# Minibinder substitutions against a Planctomycetota NAD(P)H-hydrate epimerase

The target was NAD(P)H-hydrate epimerase from Planctomycetota, possibly a single domain of the protein. Its binding site consisted mostly of loops, with a few helix and strand residues, and mixed charged side chains with nonpolar ones.

Target sequence: MEIRPLSRDEVRQIDNVAIEQYGITGLMLMENAGSGAARLVNEIAPAGKVAILCGKGNNAGDGYVIARHMELLDREVKLISIVDTESLTGDAKANFQIADRSKLPIIAAADRVRLAQELTSADIIVDCLLGTGATGSLRGLFADAVAIANQTDAIRIAIDVPTGIDCDTGQIMGEAFCAHETITFVAHKLAMQIPECHQTFGRIHVVGIGASKTILQRFA

Starting 86-residue minibinder: KLEEIRRLDELNRRLGKRLYHAVRELTGGDPDSPAGVELRAEFQIIVELLRRIRRAGDDADPADMRELRRRLERQAEVVEERLRRQ

Folding the sequences together gives this model.
């Protein structure tokens, strides 16, 4: 089923309807999202060391799921958190805890030097820093991670939307993660229609998250 | 044996990145072109051979391991030649 490009608010409404009206939990949606994204990362770039940059919110949660599924695909993967993992909440916290109990490598990158060390050794960088909910300019380690990633020769893959670009308007306030590939969920985002944003989104892939057809039809 | 797996892994990593970027340049970002599909298929053979070598571990028949390594190295030469023509 093909869905028209969606706004930030419409993506949130789909999640809310699925959870509140249908009983499809956020963890179910995130598991489908991360599993589907991991398969695509493996197809796009079947060799090399994978570094997954995790920020906060559901984008970070997707990252923790992706890592677990990439390990099941026999990939060498590491997670790089640029936030204090004790500050994680909700579904992101749950999936961080699963990754930690699964003994996946989770690196706390507390400063720019550590970030650079971890990212320059990666062949594939997966952006799970910020998703569709983020607006405005990047600060601190988020900005550092984006800048360092853009300077590498790694294959750069963004999850949901590249960090640093507004998914509604395509506005970039400073620097955005310059993706070779973007794996987005449910549908294209509004900004993906803007030709000037092509070099930030790269090639776009759409992954379903298991929202039922009657939910999706409300937004067709 | 571990040292040899590390060498083959480094080769696979370098070829993977080279192939990815070459396919993007060749196809203008369309990896599903006939040339792109063919290059990825040829590279996937290397990926699978390396996976078999890693899974075999220390318990594998040395002759089988030598044959898997030989096949991987030959396939890497095929991919390198294709990349040079790009």
């Amino acid at each position: 089923m093909e869905i028209r490009p969606l706004s930030r608010d419409e993506v949130r409404q789909i999640d809310n309807v699925a959870i509140e009206q249908y009983g499809i939990t956020g963890l179910m949606l995130m598991e489908n999202a991360g599993s589907g994204a991991a398969r695509l990362v493996n197809e796009i770039a079947p060799a090399g060391k994978v570094a997954i940059l995790c920020g906060k919110g559901n984008n970070a949660g997707d990252g923790y799921v992706i890592a677990r599924h990439m390990e099941l695909l026999d990939r060498e993967v590491k997670l790089i958190s640029i936030v204090d993992t004790e500050s994680l909440t909700g579904d992101a916290k749950a999936n961080f805890q699963i990754a930690d109990r699964s003994k996946l490598p989770i690196i706390a990158a507390a400063d720019r030097v550590r970030l650079a060390q971890e990212l320059t050794s990666a062949d594939i960088i997966v952006d799970c820093l910020l998703g569709t909910g983020a607006t405005g300019s990047l600060r601190g380690l988020f900005a550092d991670a984006v800048a360092i990633a853009n300077q590498t020769d790694a294959i750069r893959i963004a999850i949901d939307v590249p960090t640093g670009i507004d998914c509604d308007t395509g506005q970039i306030m400073g620097e955005a993660f310059c993706a070779h590939e973007t794996i987005t969920f449910v549908a294209h985002k509004l900004a993906m229609q803007i030709p000037e944003c092509h070099q930030t989104f790269g090639r776009i892939h759409v992954v379903g998250i298991g929202a039922s057809k009657t939910i999706l039809q409300r937004f067709a | 044996k571990l040292e040899e797996i590390r060498r083959l892994d480094e080769l696979n990593r370098r070829l993977g990145k080279r192939l990815y970027h070459a396919v993007r340049e060749l196809t203008g970002g369309d990896p599903d072109s006939p040339a792109g599909v063919e290059l990825r298929a040829e590279f996937q053979i290397i990926v699978e051979l390396l996976r078999r070598i890693r899974r075999a571990g220390d318990d594998a028949d040395p002759a089988d391991m030598r044959e898997l390594r030989r096949r991987l190295e030959r396939q890497a030469e095929v991919v390198e030649e294709r990349l040079r023509r790009q």

All structures and binding outcomes described here were predicted by computation, not measured. Each candidate was made from the running best and compared with it.

Candidate 1. A41G removed the methyl group of binder Ala41, a helix 2 residue with no lasting target contact. The modelled interface was essentially unchanged, and the starting design remained the running best. Gly41 did not engage the target either.

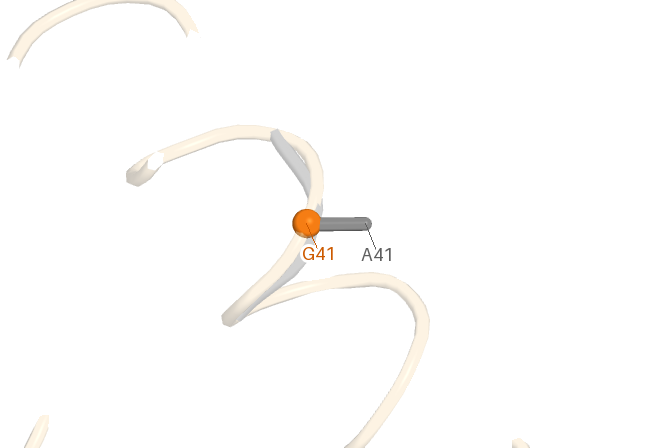
A41G, with the old side chain gray and the new one orange; target residues, blue in the close-ups, are too distant to appear here. Only one of the repeated predictions is pictured each time, with dashes for its possible hydrogen bonds; the discussion ignores those that don't recur across predictions.

Candidate 2. N12T/R69A replaced Asn12 in binder helix 1, which grazed target Ala47, and Arg69 in helix 3, which lay off the interface. The calculation strongly favored the pair, and it became the running best. Thr12 still only grazed Ala47, and Ala69 made no steady contact. Elsewhere, binder Lys17 began to pack against target Asp153, while binder His21 stopped packing against target His180. These small changes did not explain so large a gain, and neither substitution was tested alone.

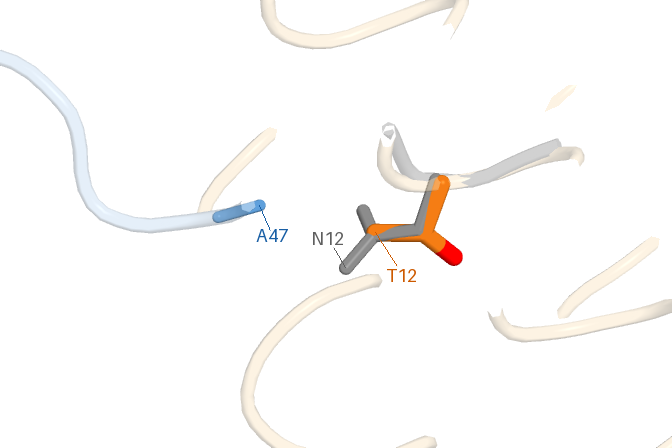
N12T beside target Ala47.

Candidate 3. H21N altered binder His21 in helix 1, which hydrogen-bonded to the backbone of target Asp153. By the model, this candidate was less likely to bind, and it was dropped. Asn21 held no steady contact, and binder Lys17 lost its packing against Asp153. Asparagine can donate hydrogen bonds, but was perhaps too short to make this one.

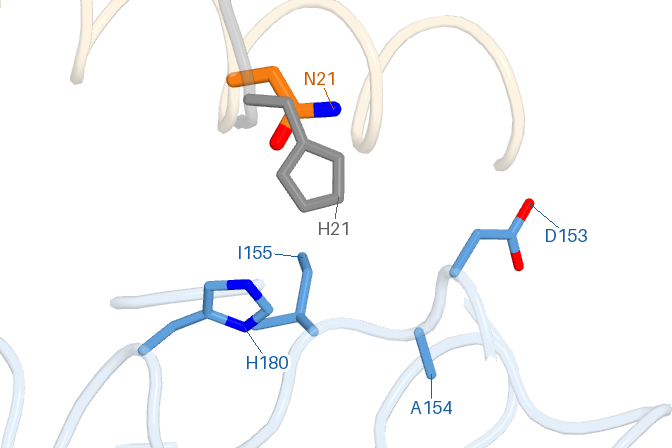
H21N with target Asp153, Ala154, Ile155 and His180.

Candidate 4. Y20V/R51E changed binder Tyr20 in helix 1 and Arg51 in helix 2. The tyrosine lay against target Ile155, His180 and Glu181 and hydrogen-bonded to Glu181, while the arginine brushed target Asp74. The modelled interface deteriorated sharply, and the pair was discarded. In a shifted pose, Val20 kept Ile155 and His180 but lost Glu181, and Glu51 had no steady partner. Binder Arg24 left His180 and hydrogen-bonded to the target backbone at Ala179 and Gln199, near the like charge of target Arg156. Losing tyrosine's reach and hydroxyl was a plausible cause, though R51E may have contributed.

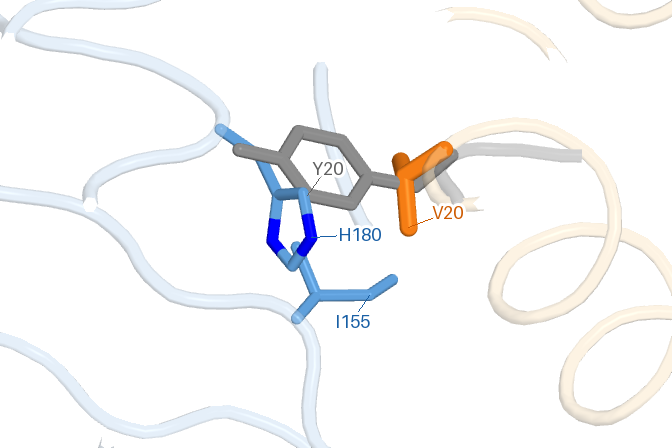
Y20V with target Ile155 and His180, the old binder overlaid on the new pose.

Candidate 5. K17Q/R24E replaced binder Lys17, salt-bridged to target Asp123 and Asp153, and Arg24, which rested on target His180 from further along helix 1. The calculation heavily disfavored the result, so the running best stood. Gln17 hydrogen-bonded to the Asp123 backbone and packed against Asp123 and target Ile155, but the salt bridges were gone, and Glu24 made no lasting contact. Making this helix face more negative probably suited the acidic target patch poorly.

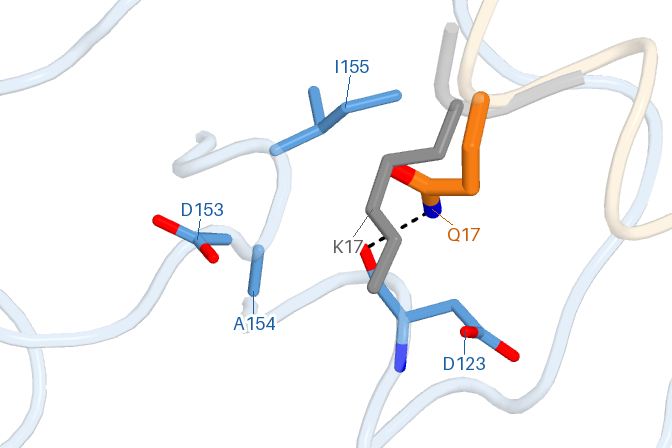
K17Q among target Asp123, Asp153, Ala154 and Ile155.

Candidate 6. Y20M/Q44W exchanged binder Tyr20, the hydrogen-bond partner of target Glu181, and Gln44 in helix 2, which lightly touched target Pro46. This candidate was far less likely to bind, by the model, and was set aside. Met20 kept tyrosine's packing partners without the hydrogen bond, Trp44 found no steady contact, and the pose moved. Nonpolar packing alone seemed insufficient at position 20, although the bulky tryptophan could also have mattered.

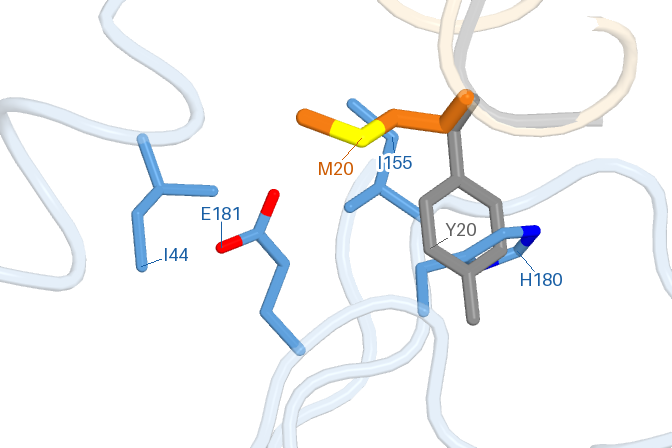
Y20M with target Ile44, Ile155, His180 and Glu181, the old binder overlaid on the new pose.

Candidate 7. D58R reversed the charge of binder Asp58, a loop residue outside the interface. The calculation had no real preference, and aspartate stayed. Arg58 likewise had no target partner.

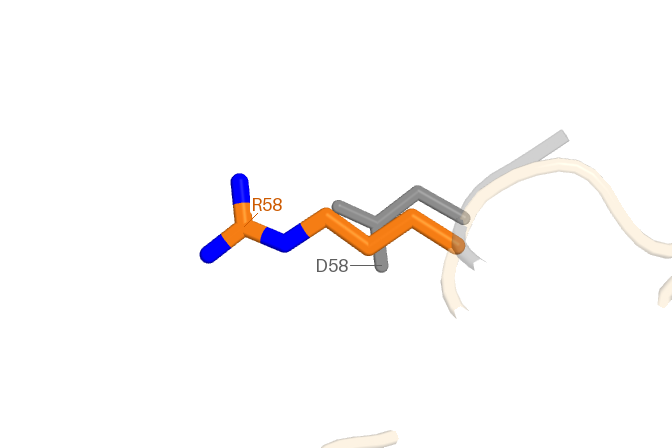
D58R, with no target residue near enough to draw.

Candidate 8. K17H/H21Q substituted binder Lys17, which bridged target Asp123 and Asp153, and binder His21, which bonded to the Asp153 backbone. The modelled interface deteriorated, and neither change was kept. His17 only skimmed target Asp153 and Ile155, and Gln21 made no steady contact. Histidine, shorter than lysine and mostly neutral, was presumably a poor partner for the aspartates. At position 21, glutamine missed the backbone as asparagine had, suggesting that shape mattered beyond length.

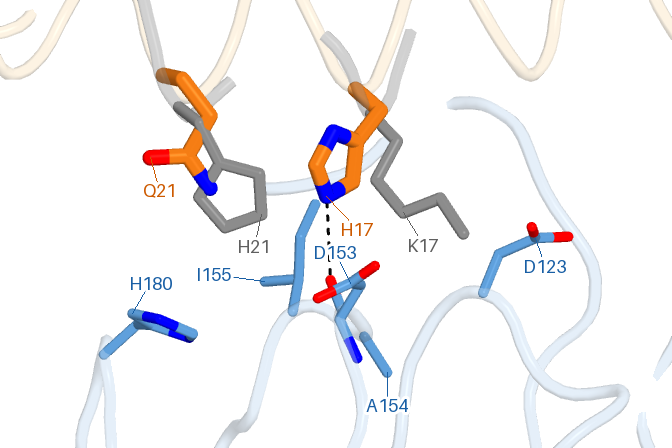
K17H/H21Q with target Asp123, Asp153, Ala154, Ile155 and His180.

Candidate 9. R24S/G29E changed binder Arg24, which lay on target His180, and binder loop residue Gly29, which just reached target Arg203. The pair was strongly disfavored by the calculation and was abandoned. Ser24 lost the contact, and Glu29 formed no salt bridge with Arg203. Binder Tyr20 gained packing against target Ile44, but target Asp153 lost both the His21 hydrogen bond and the Lys17 packing. Together with candidate 5, this suggested that the long arginine helped seat helix 1, though position 24 was never changed alone.

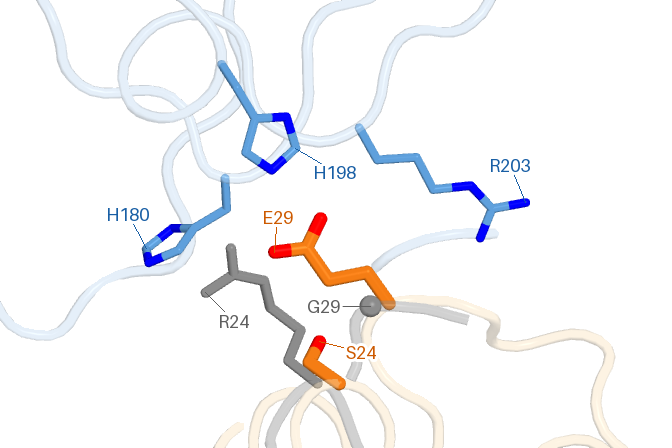
R24S/G29E with target His180, His198 and Arg203.

Candidate 10. E25R reversed the charge of binder Glu25, a helix 1 residue without a steady target contact. By the model, binding was about as likely as before, and the running best was retained. Arg25 also went unpartnered, so positive charge on this helix apparently helped only where it reached the target.

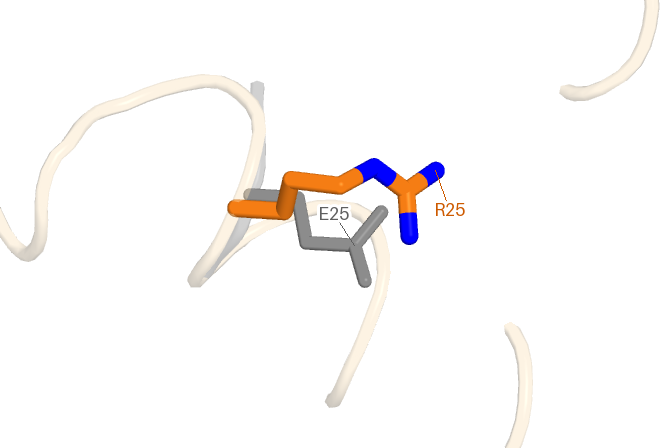
E25R, with no target residue within drawing range.

Candidate 11. F43L/Q44E altered neighbours in binder helix 2: Phe43 sat against target Pro46 and Ala47, and Gln44 brushed Pro46. The calculation disfavored the combination, which was not carried forward. Leu43 kept the same partners, Glu44 still brushed Pro46, and binder Val47 moved its packing from Pro46 to Ala47. The contacts offered no clear reason for the loss.

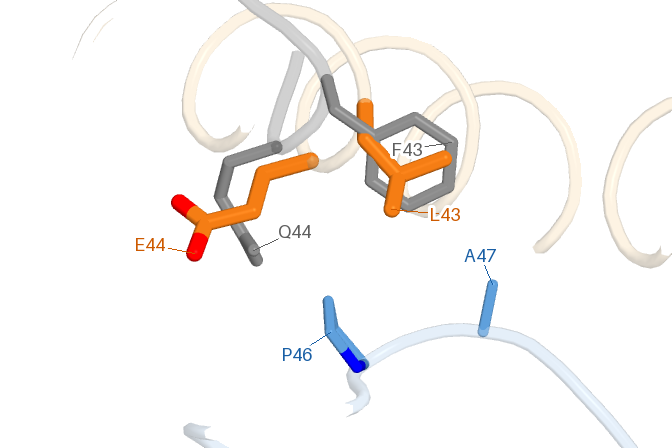
F43L/Q44E beside target Pro46 and Ala47.

Candidate 12. K1L/A35I replaced Lys1 at the binder's N-terminus and Ala35 in helix 2, neither in steady contact with the target. This candidate was more likely to bind, by the model, and became the running best. Leu1 and Ile35 also stayed off the interface, leaving the gain unexplained by contacts.

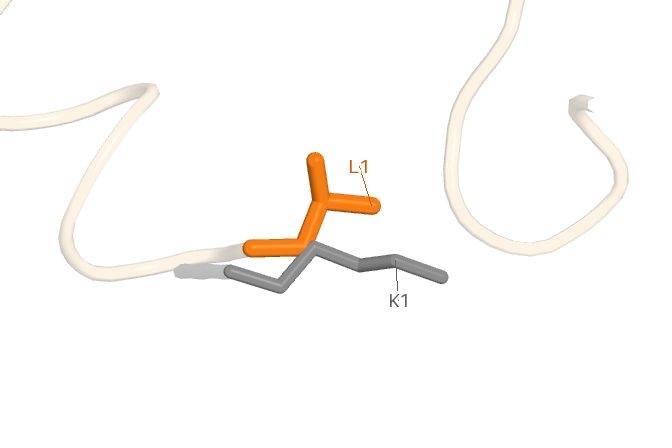
K1L, with no target residue close enough to show.

Candidate 13. F43L, on its own, replaced the binder ring that lay against target Pro46 and Ala47. The modelled interface improved, and the substitution joined the running best. Leu43 packed against Pro46 only, and binder Gln44 now settled against that proline too. The smaller side chain may have let helix 2 fit the loop more closely. This implicated Q44E in the loss of candidate 11, although that design also lacked K1L/A35I.

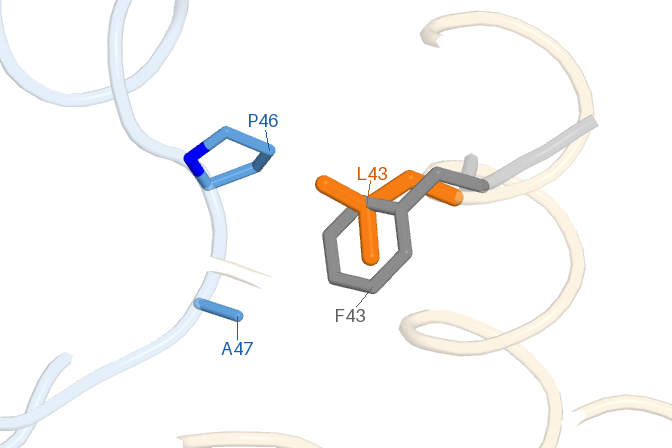
F43L beside target Pro46 and Ala47.

Candidate 14. Y20E put a carboxylate where binder Tyr20 met target Ile155, His180 and Glu181. Binding became far less likely, by the model, and tyrosine was kept. The binder could no longer be placed reliably on the target. This single substitution showed how much the prediction depended on position 20, probably because glutamate removed the ring and brought negative charge toward Glu181.

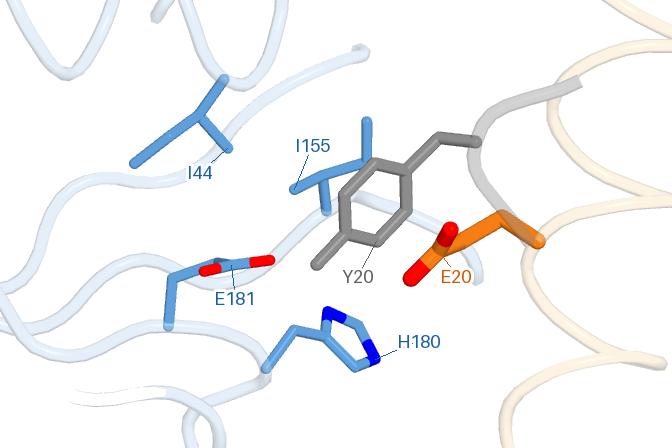
Y20E with target Ile44, Ile155, His180 and Glu181.

Candidate 15. V47I/R51Y changed Val47 of binder helix 2, packed against target Pro46 and Ala47, and binder Arg51, which sat near the like charge of target Arg75. The modelled interface deteriorated greatly, and the running best was unchanged. Ile47 kept valine's partners, and Tyr51 lay against target Asp74. With an apparent repulsion removed, the contacts did not account for the result; crowding by either side chain was one possibility.

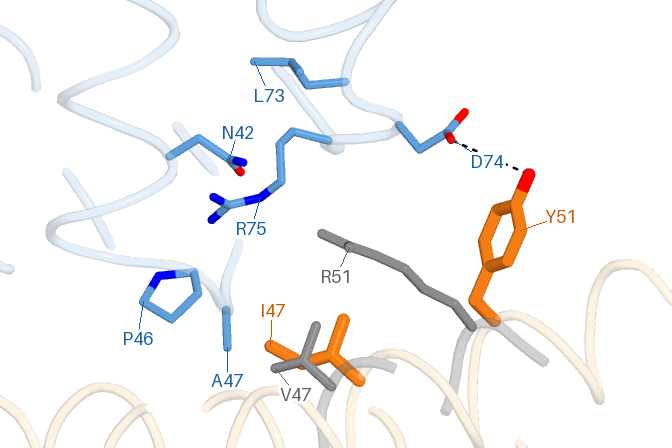
V47I/R51Y with target Asn42, Pro46, Ala47, Leu73, Asp74 and Arg75.

Candidate 16. G16M/Y20K replaced Gly16 of binder helix 1, which grazed target Ala47, and binder Tyr20, seated on target Ile155, His180 and Glu181. The calculation disfavored the pair by a wide margin, and it was rejected. No dependable binding pose emerged. Although opposite in charge to Glu181, lysine may have been unable to replace the ring, and methionine may have lacked room at position 16.

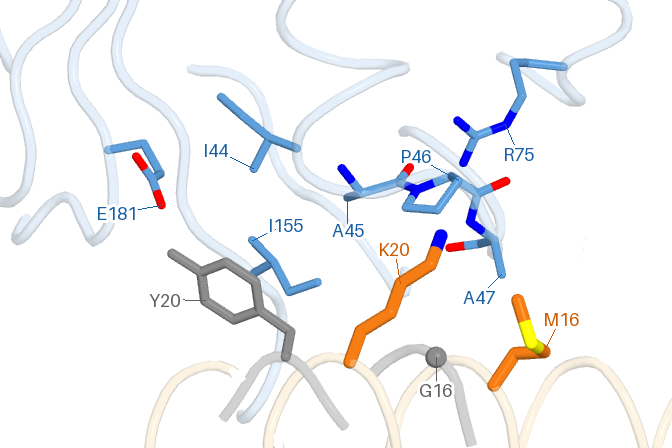
G16M/Y20K laid onto the earlier design's pose, with target residues including Ile44, Ala47, Ile155 and Glu181.

The best design overall was candidate 13, which carried K1L/N12T/A35I/F43L/R69A. By the model, it was far more likely to bind than the starting design, and its interface was predicted with confidence.

Final sequence: LLEEIRRLDELTRRLGKRLYHAVRELTGGDPDSPIGVELRAELQIIVELLRRIRRAGDDADPADMRELARRLERQAEVVEERLRRQ

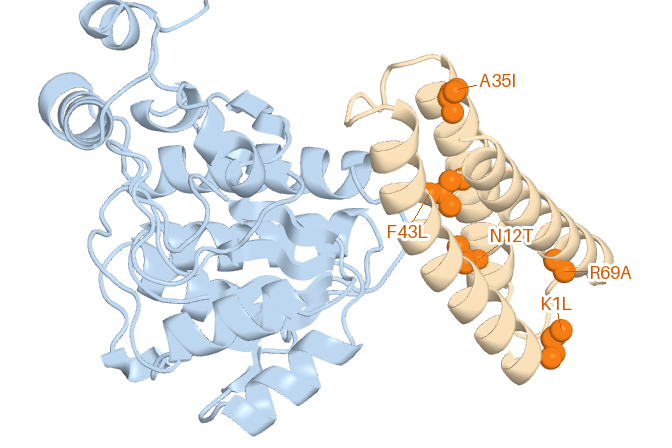
The final complex, with the target pale blue, the binder pale orange and side chains that differ from the start as orange spheres.

The predictions favored a binder whose helix 1 presented basic residues and a tyrosine to the target's acidic patch. Binder Tyr20 supplied a ring for target Ile155 and His180 and a hydrogen bond to Glu181. Binder Lys17 paired with target Asp123 and Asp153, binder His21 bonded to the Asp153 backbone, and the long binder Arg24 lay on His180. Binder Arg13 also formed a salt bridge with Asp123, but was never varied. On helix 2, the calculation preferred leucine to phenylalanine at position 43, with neutral Gln44 and compact Val47 completing the contact with the target's Pro46 and Ala47 loop.

The predictions argued against replacing binder Tyr20 or His21. On the evidence of paired substitutions only, they also argued against losing Lys17 or Arg24, placing an acid at position 44, and combining Ile47 with Tyr51. Single substitutions off the interface made little predicted difference, while the favored pairs N12T/R69A and K1L/A35I gave no clear chemical rule.